# Fitting a nanobody to a DUF1871 protein

A glutamate stands on a helical stretch of this target, with valines and tyrosines for neighbours. The protein is a DUF1871 family member from a Bacteroidales bacterium, possibly a single domain of it, and the binder is a nanobody. Every structure and outcome here is a computer prediction, not a measurement.

Target: MEQKVTPNSLFDQVNALLSSWNPLEVPDYVADTEYKDYVYDILDILKSGKDMESYIYNDMFVRAMGLGPSESAEREISTLCRSIENVYKEYSKSYEKY

Starting nanobody: QVQLVESGGGLVQAGGSLRLSCAASGFTVSTYNMYWYRQAPGKEREWVAAIIPSVGRTEYADSVKGRFTISRDNAKNTVYLQMNSLKPEDTAVYYCYVGNKFYYWGQGTQVTVSA

Backbone model:
Amino acid sequence: MEQKVTPNSLFDQVNALLSSWNPLEVPDYVADTEYKDYVYDILDILKSGKDMESYIYNDMFVRAMGLGPSESAEREISTLCRSIENVYKEYSKSYEKY
Amino acid sequence: QVQLVESGGGLVQAGGSLRLSCAASGFTVSTYNMYWYRQAPGKEREWVAAIIPSVGRTEYADSVKGRFTISRDNAKNTVYLQMNSLKPEDTAVYYCYVGNKFYYWGQGTQVTVSA
């Protein structure tokens, strides 16, 4: 069976990372839609070079979601940020080849 | 301004029923994911139910599936949690939550289920 394969957009790749992290622990299907609005902010942060780790921990996890403080969450978010940065770097290289 | 007000909690015997209400203002419940969470003494807050308007679906945690029903009344801008066949382990403060960058928790309503 052939799957239709197109390059995932940067938005879709970042959304997949947030959905996999799923700090609100909603069902997987719900997670795909719950975090989309944060992705727009993260994309702006990637372009501007501002502090993504602080945004995700302080603004998103603590302030918006009412979670934390949590040392384990801080570690998860640090790893998540590295993953997002890697996706952005690889996406930029792929897009430039076109 | 976004506001969520829960009501309908109380003391009930095991096997009984309660209906929780979450009256919303500042947004339209029919267009945003709405959730119920609960937190028992000494435990972490846990997700209970969701109503997802974009696909017209409801979802439940395994521990409440078949006993609890999330619903909404768009005319009253209110979300409900019908809780049937209540057990002592359902004792908790129940919270209504709206997602999608509004990110507001209600103050919670206490449900206590006695043996």

Numbering is sequential along each chain, with no antibody scheme applied. That glutamate is target E34. To begin with, the binder's CDR1 meets it, CDR2 lies against target Y29, and CDR3 reaches target L24, D41 and A64. Each candidate makes substitutions in the reference, the best binder so far.

## 1. Y35I/Y97K

Y35I/Y97K gives looser predicted binding than the starting design. In CDR1, Y35 rests against target V26, V30 and E34 and hydrogen-bonds to E34, while CDR3's Y97 leans on target L24. The candidate has no reliable pose, and either substitution could be responsible.

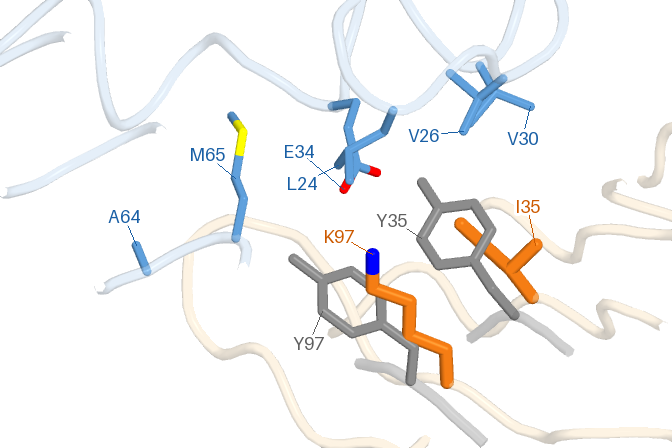
Y35I/Y97K near target L24, V26, V30 and E34, with old side chains gray, new ones orange and target residues blue. Dashes in these pictures mark polar contacts in a single prediction; the discussion ignores those that don't recur across predictions.

## 2. E59W/Y103M

With E59W/Y103M introduced, the modelled interaction weakens. CDR2's E59 normally touches target Y29, and CDR3's Y103 touches target Y38 and A64. The model cannot place this candidate convincingly, so the cause stays open.

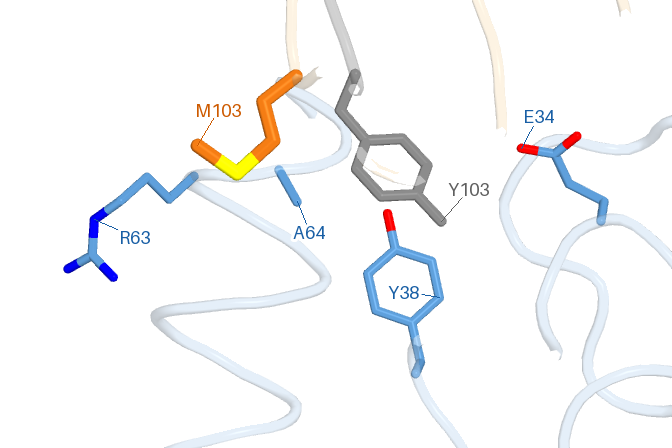
Y103M beside target E34, Y38 and A64.

## 3. Y97D

For Y97D, predicted affinity is lower, and no dependable pose emerges. A carboxylate replaces the ring next to target L24, and burying a charge beside leucine is probably costly.

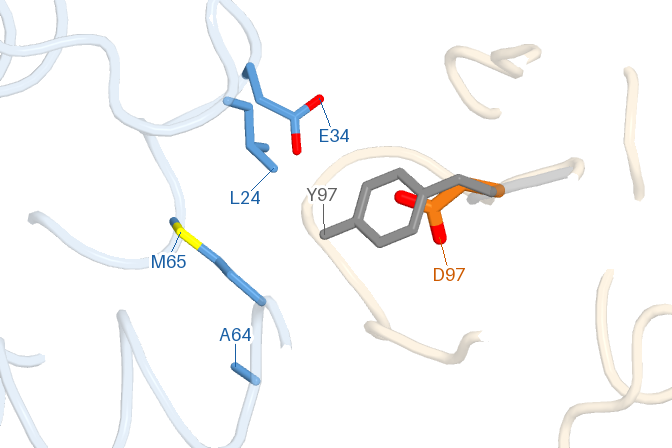
Y97D, laid onto the earlier design's pose, near target L24, E34, A64 and M65.

## 4. V55I/Y97L

V55I/Y97L is a keeper, predicted to bind better, and becomes the reference. In CDR2, I55 retains valine's contact with target Y29, though binder I52 loses its own. L97 only grazes target L24, but binder Y103 now reaches L24 and hydrogen-bonds to target E34. The smaller leucine may make room for this, although the credit belongs to the pair.

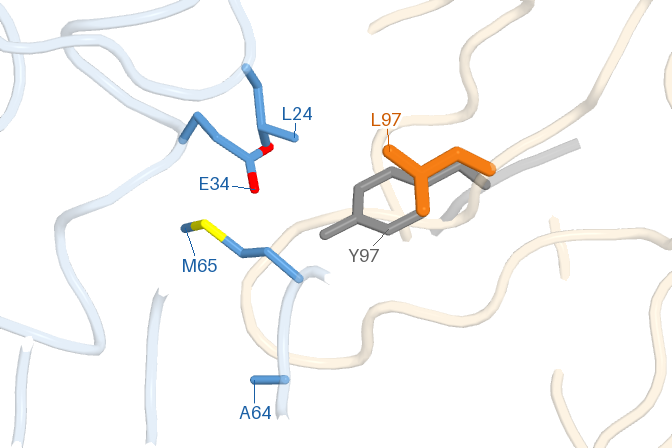
Y97L among target L24, E34, A64 and M65.

## 5. N33K

N33K brings a large loss in predicted engagement. CDR1's N33 hydrogen-bonds to target E34, whereas the lysine version finds no trustworthy pose. Despite the attractive charge, this spot seems to need asparagine's particular length and geometry.

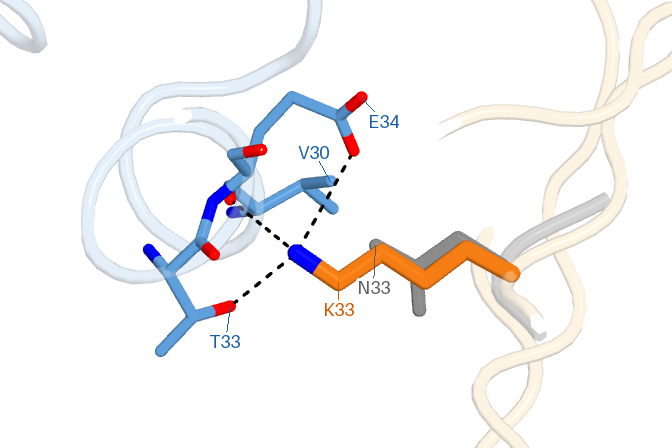
N33K facing target V30, T33 and E34.

## 6. E59A

E59A produces tighter predicted binding and is carried forward. In the reference, the glutamate merely brushes target P27, Y29 and V30. Alanine sits against Y29, and binder I52 gains contact with target T33. Removing a charge from this largely nonpolar patch plausibly lets CDR2 settle.

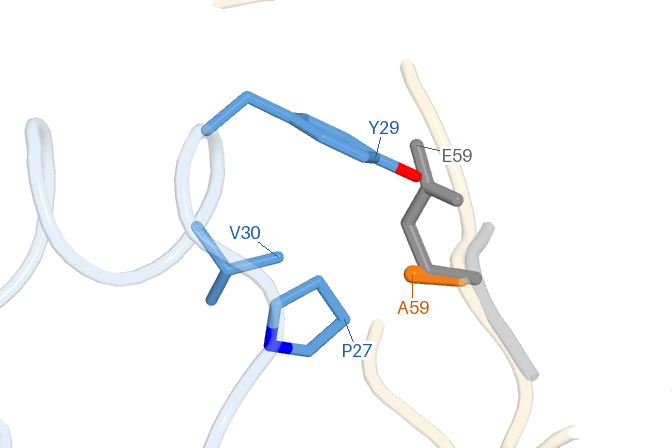
E59A next to target P27, Y29 and V30.

## 7. N100D/K101R

Once N100D/K101R enters CDR3, the computed interaction weakens sharply. D100 keeps a backbone hydrogen bond to target E34, but loses asparagine's bond to the target T33 backbone and brings a negative charge close to E34. R101 forms a salt bridge with target D37, where lysine paired with D41. Repulsion is a likely contributor, but neither change is isolated.

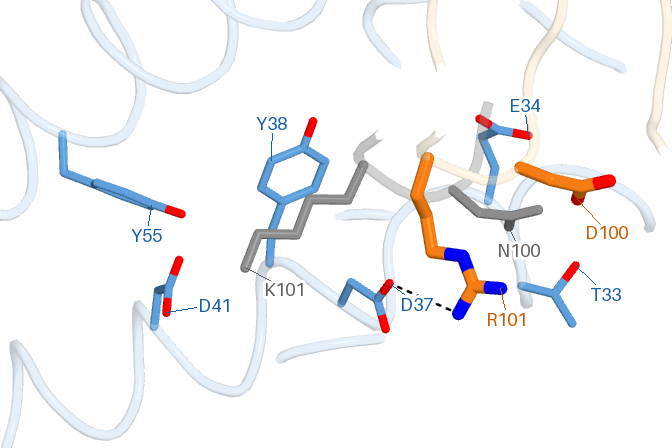
N100D/K101R along target T33, E34, D37 and D41.

## 8. F102L/Y103T

Predicted affinity is higher for F102L/Y103T, the new reference. Neither side chain at CDR3 position 102 touches the target steadily. T103 stays against target A64 and M65 but gives up tyrosine's contacts with L24, E34 and Y38, while binder L97 closes onto target L24. That repacking may help, but the contacts do not fully explain the pair's gain.

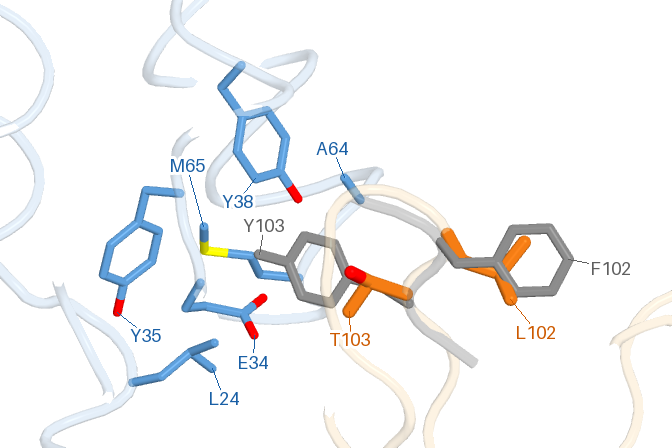
F102L/Y103T near target L24, Y38, A64 and M65.

## 9. G99K/K101F

G99K/K101F is one to drop, with far worse predicted binding and no credible pose. CDR3's G99, which skims target E34, acquires a long side chain, and phenylalanine cannot replace K101's salt bridge to target D41. Crowding, lost charge or both could be at work.

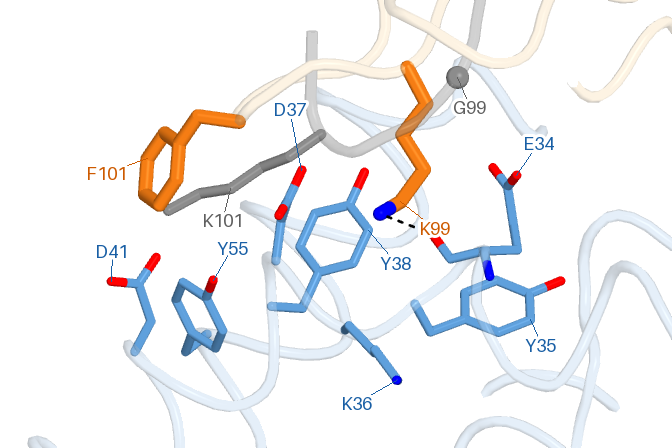
G99K/K101F by target E34, D37, Y38 and D41.

## 10. Y35F

Y35F costs a great deal of predicted engagement. The ring still lies against target V26, V30 and E34, but without the hydroxyl it cannot hydrogen-bond to E34. Binder N100 also loses its bond to the E34 backbone. The hydroxyl appears to support a wider polar network in this reference.

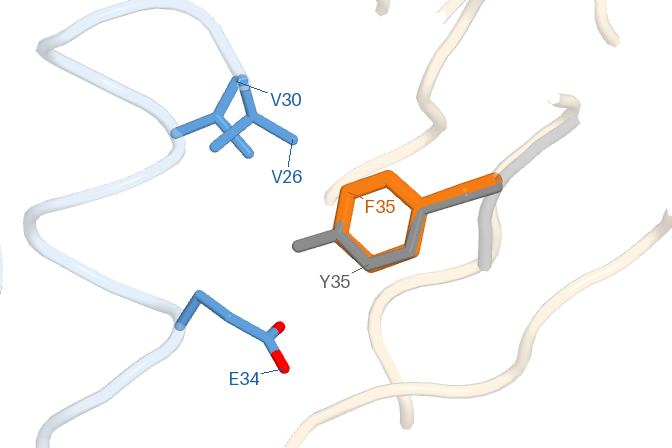
Y35F against target V26, V30 and E34.

## 11. Y35F/I52V

Y35F/I52V yields roughly equivalent predicted binding, so the reference stays. The same hydrogen bonds to target E34 disappear, and binder L97 leaves target L24. In CDR2, V52 touches target V30 and T33 just as isoleucine does. Valine thus seems to offset the missing hydroxyl, though the contacts do not show how.

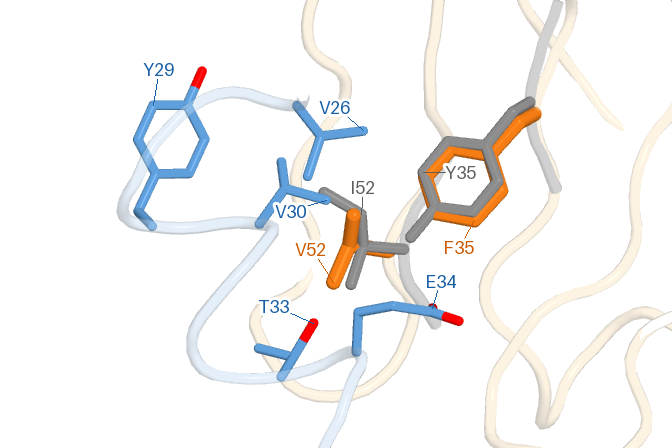
Y35F/I52V around target V26, V30, T33 and E34.

## 12. N33S

With N33S in place, the modelled interaction weakens greatly. Asparagine here hydrogen-bonds to target T33 and E34, while serine hardly reaches E34. Binder N100 loses its bonds to the backbone of those residues, and binder I52 parts from target T33. Serine looks too short and lysine too long, suggesting that the asparagine helps position its neighbours.

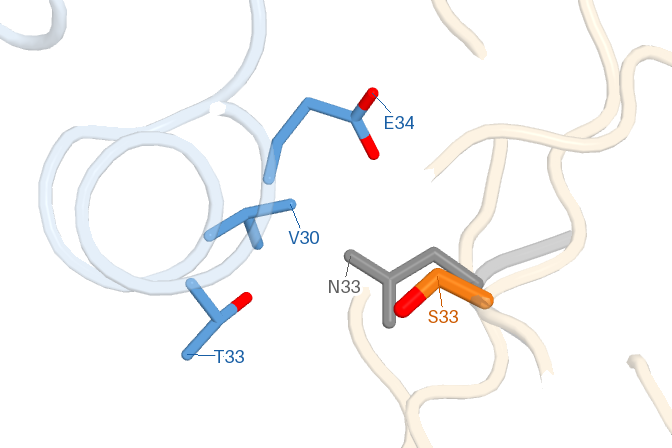
N33S opposite target V30, T33 and E34.

## 13. N100Y/K101V

Predicted affinity for N100Y/K101V is much lower, and its pose is unresolved. The pair removes the amide that bonds to the backbone of target T33 and E34, along with the charge that meets target D41. Their separate costs are unknown.

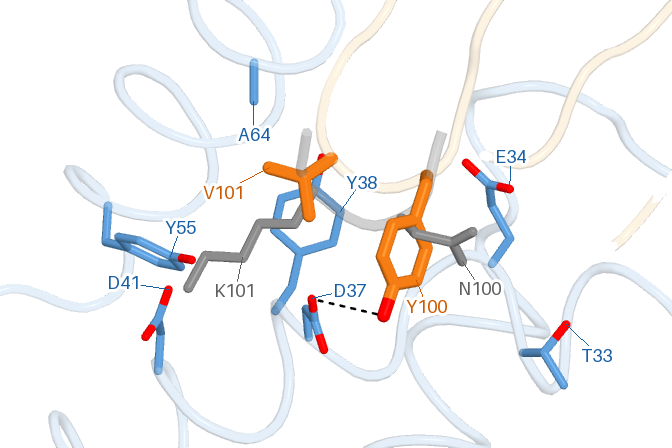
N100Y/K101V near target T33, E34, D37 and D41.

## 14. R57I

R57I offers no real predicted gain or loss and is not adopted. Either side chain at this CDR2 position rests on target Y29, although binder I55 loses touch with that ring in the candidate. Arginine's charge appears dispensable here.

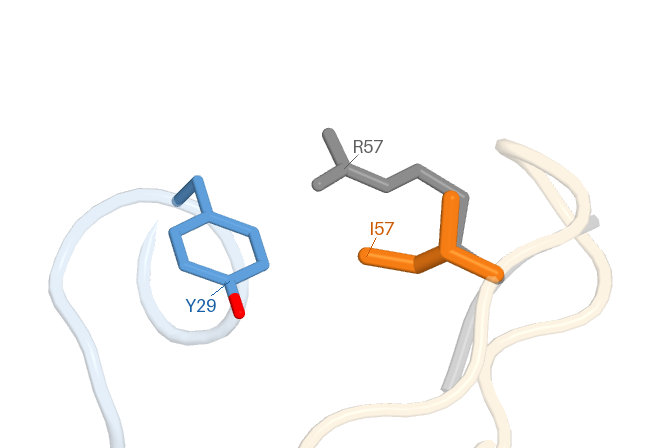
R57I alongside target Y29.

## 15. I55P/G99F

The computed outcome of I55P/G99F is a heavy loss, with no settled pose. Proline replaces a side chain touching target Y29 and may distort CDR2, while phenylalanine adds bulk near target E34. Both replacements of G99 fare badly, hinting at limited room, but each has a companion substitution.

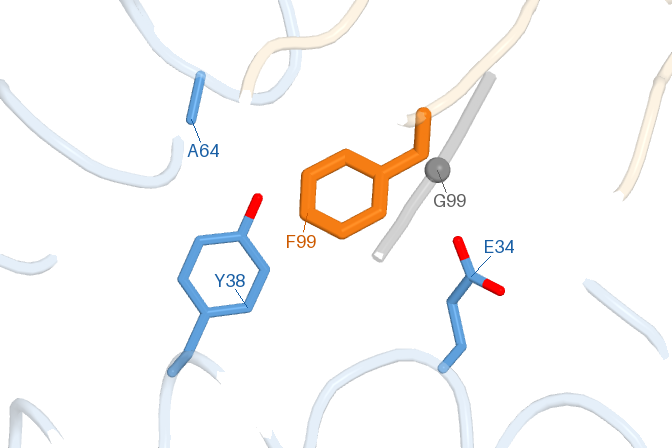
G99F near target E34, Y38 and A64.

## 16. K101S

K101S produces much looser predicted binding. Serine still touches target D37 and Y38, and even hydrogen-bonds to D37, but the salt bridge to D41 is gone. Binder N100 also loses its bond to the target E34 backbone. Together with the arginine candidate, this suggests that reaching D41 matters more than bonding to D37.

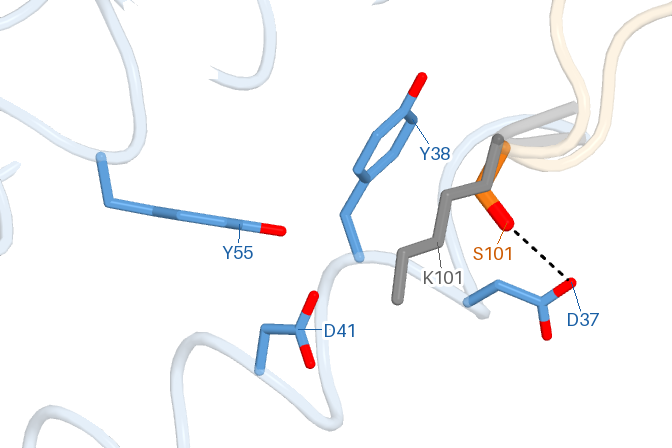
K101S beside target D37, Y38 and D41.

## 17. I52V

With I52V alone, the predicted interaction strengthens, and this candidate becomes the reference. Valine keeps isoleucine's contacts with target V30 and T33, so contacts alone do not explain the gain. The shorter side chain may simply fit more comfortably, which would also account for its compensating for Y35F.

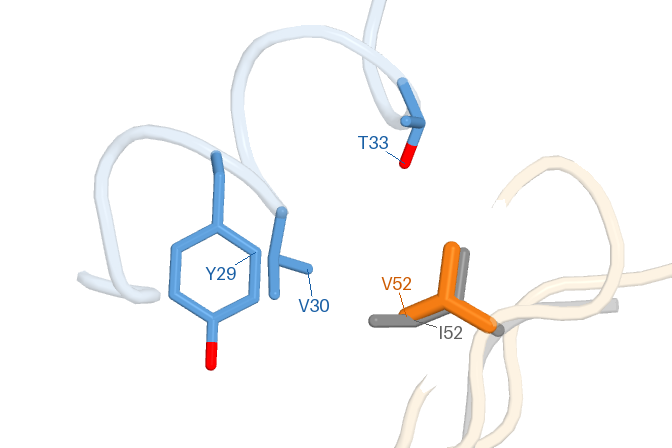
I52V by target Y29, V30 and T33.

## What the target wants

The best design combines I52V, V55I, E59A, Y97L, F102L and Y103T. It has a confidently modelled interface and is predicted to bind far better than the start.

Final nanobody: QVQLVESGGGLVQAGGSLRLSCAASGFTVSTYNMYWYRQAPGKEREWVAAIVPSIGRTAYADSVKGRFTISRDNAKNTVYLQMNSLKPEDTAVYYCLVGNKLTYWGQGTQVTVSA

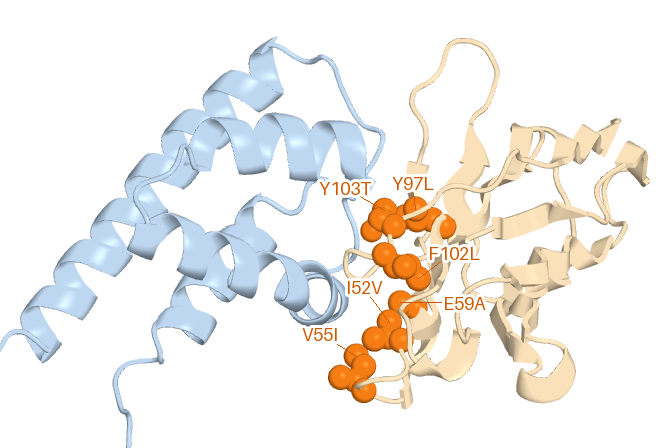
The final complex, with the target pale blue, the binder pale orange and side chains that differ from the start as orange spheres.

The predictions favor precise polar partners along the target's helix. Binder N33 and N100 hydrogen-bond to target T33 and E34, binder Y35 offers its hydroxyl to E34, and binder K101 forms a salt bridge with target D41.

Around this core, they favor modest, uncharged side chains. Binder V52, I55 and A59 cover target Y29, V30 and T33, while position 57 accepts arginine or isoleucine. Binder L97 meets target L24, and binder T103 nestles against target A64 and M65 and hydrogen-bonds to Y38. In the framework, which these candidates leave untested, Y37 and W105 bond to the backbones of target L24 and M65, and W47 rests on target V26 and P27.

The predictions argue against acidic residues at binder positions 59 and 97, replacing N33, removing the Y35 hydroxyl and giving up K101's salt bridge. Replacing N100, adding bulk at G99 and putting proline at 55 also look risky, though that evidence comes only from paired substitutions.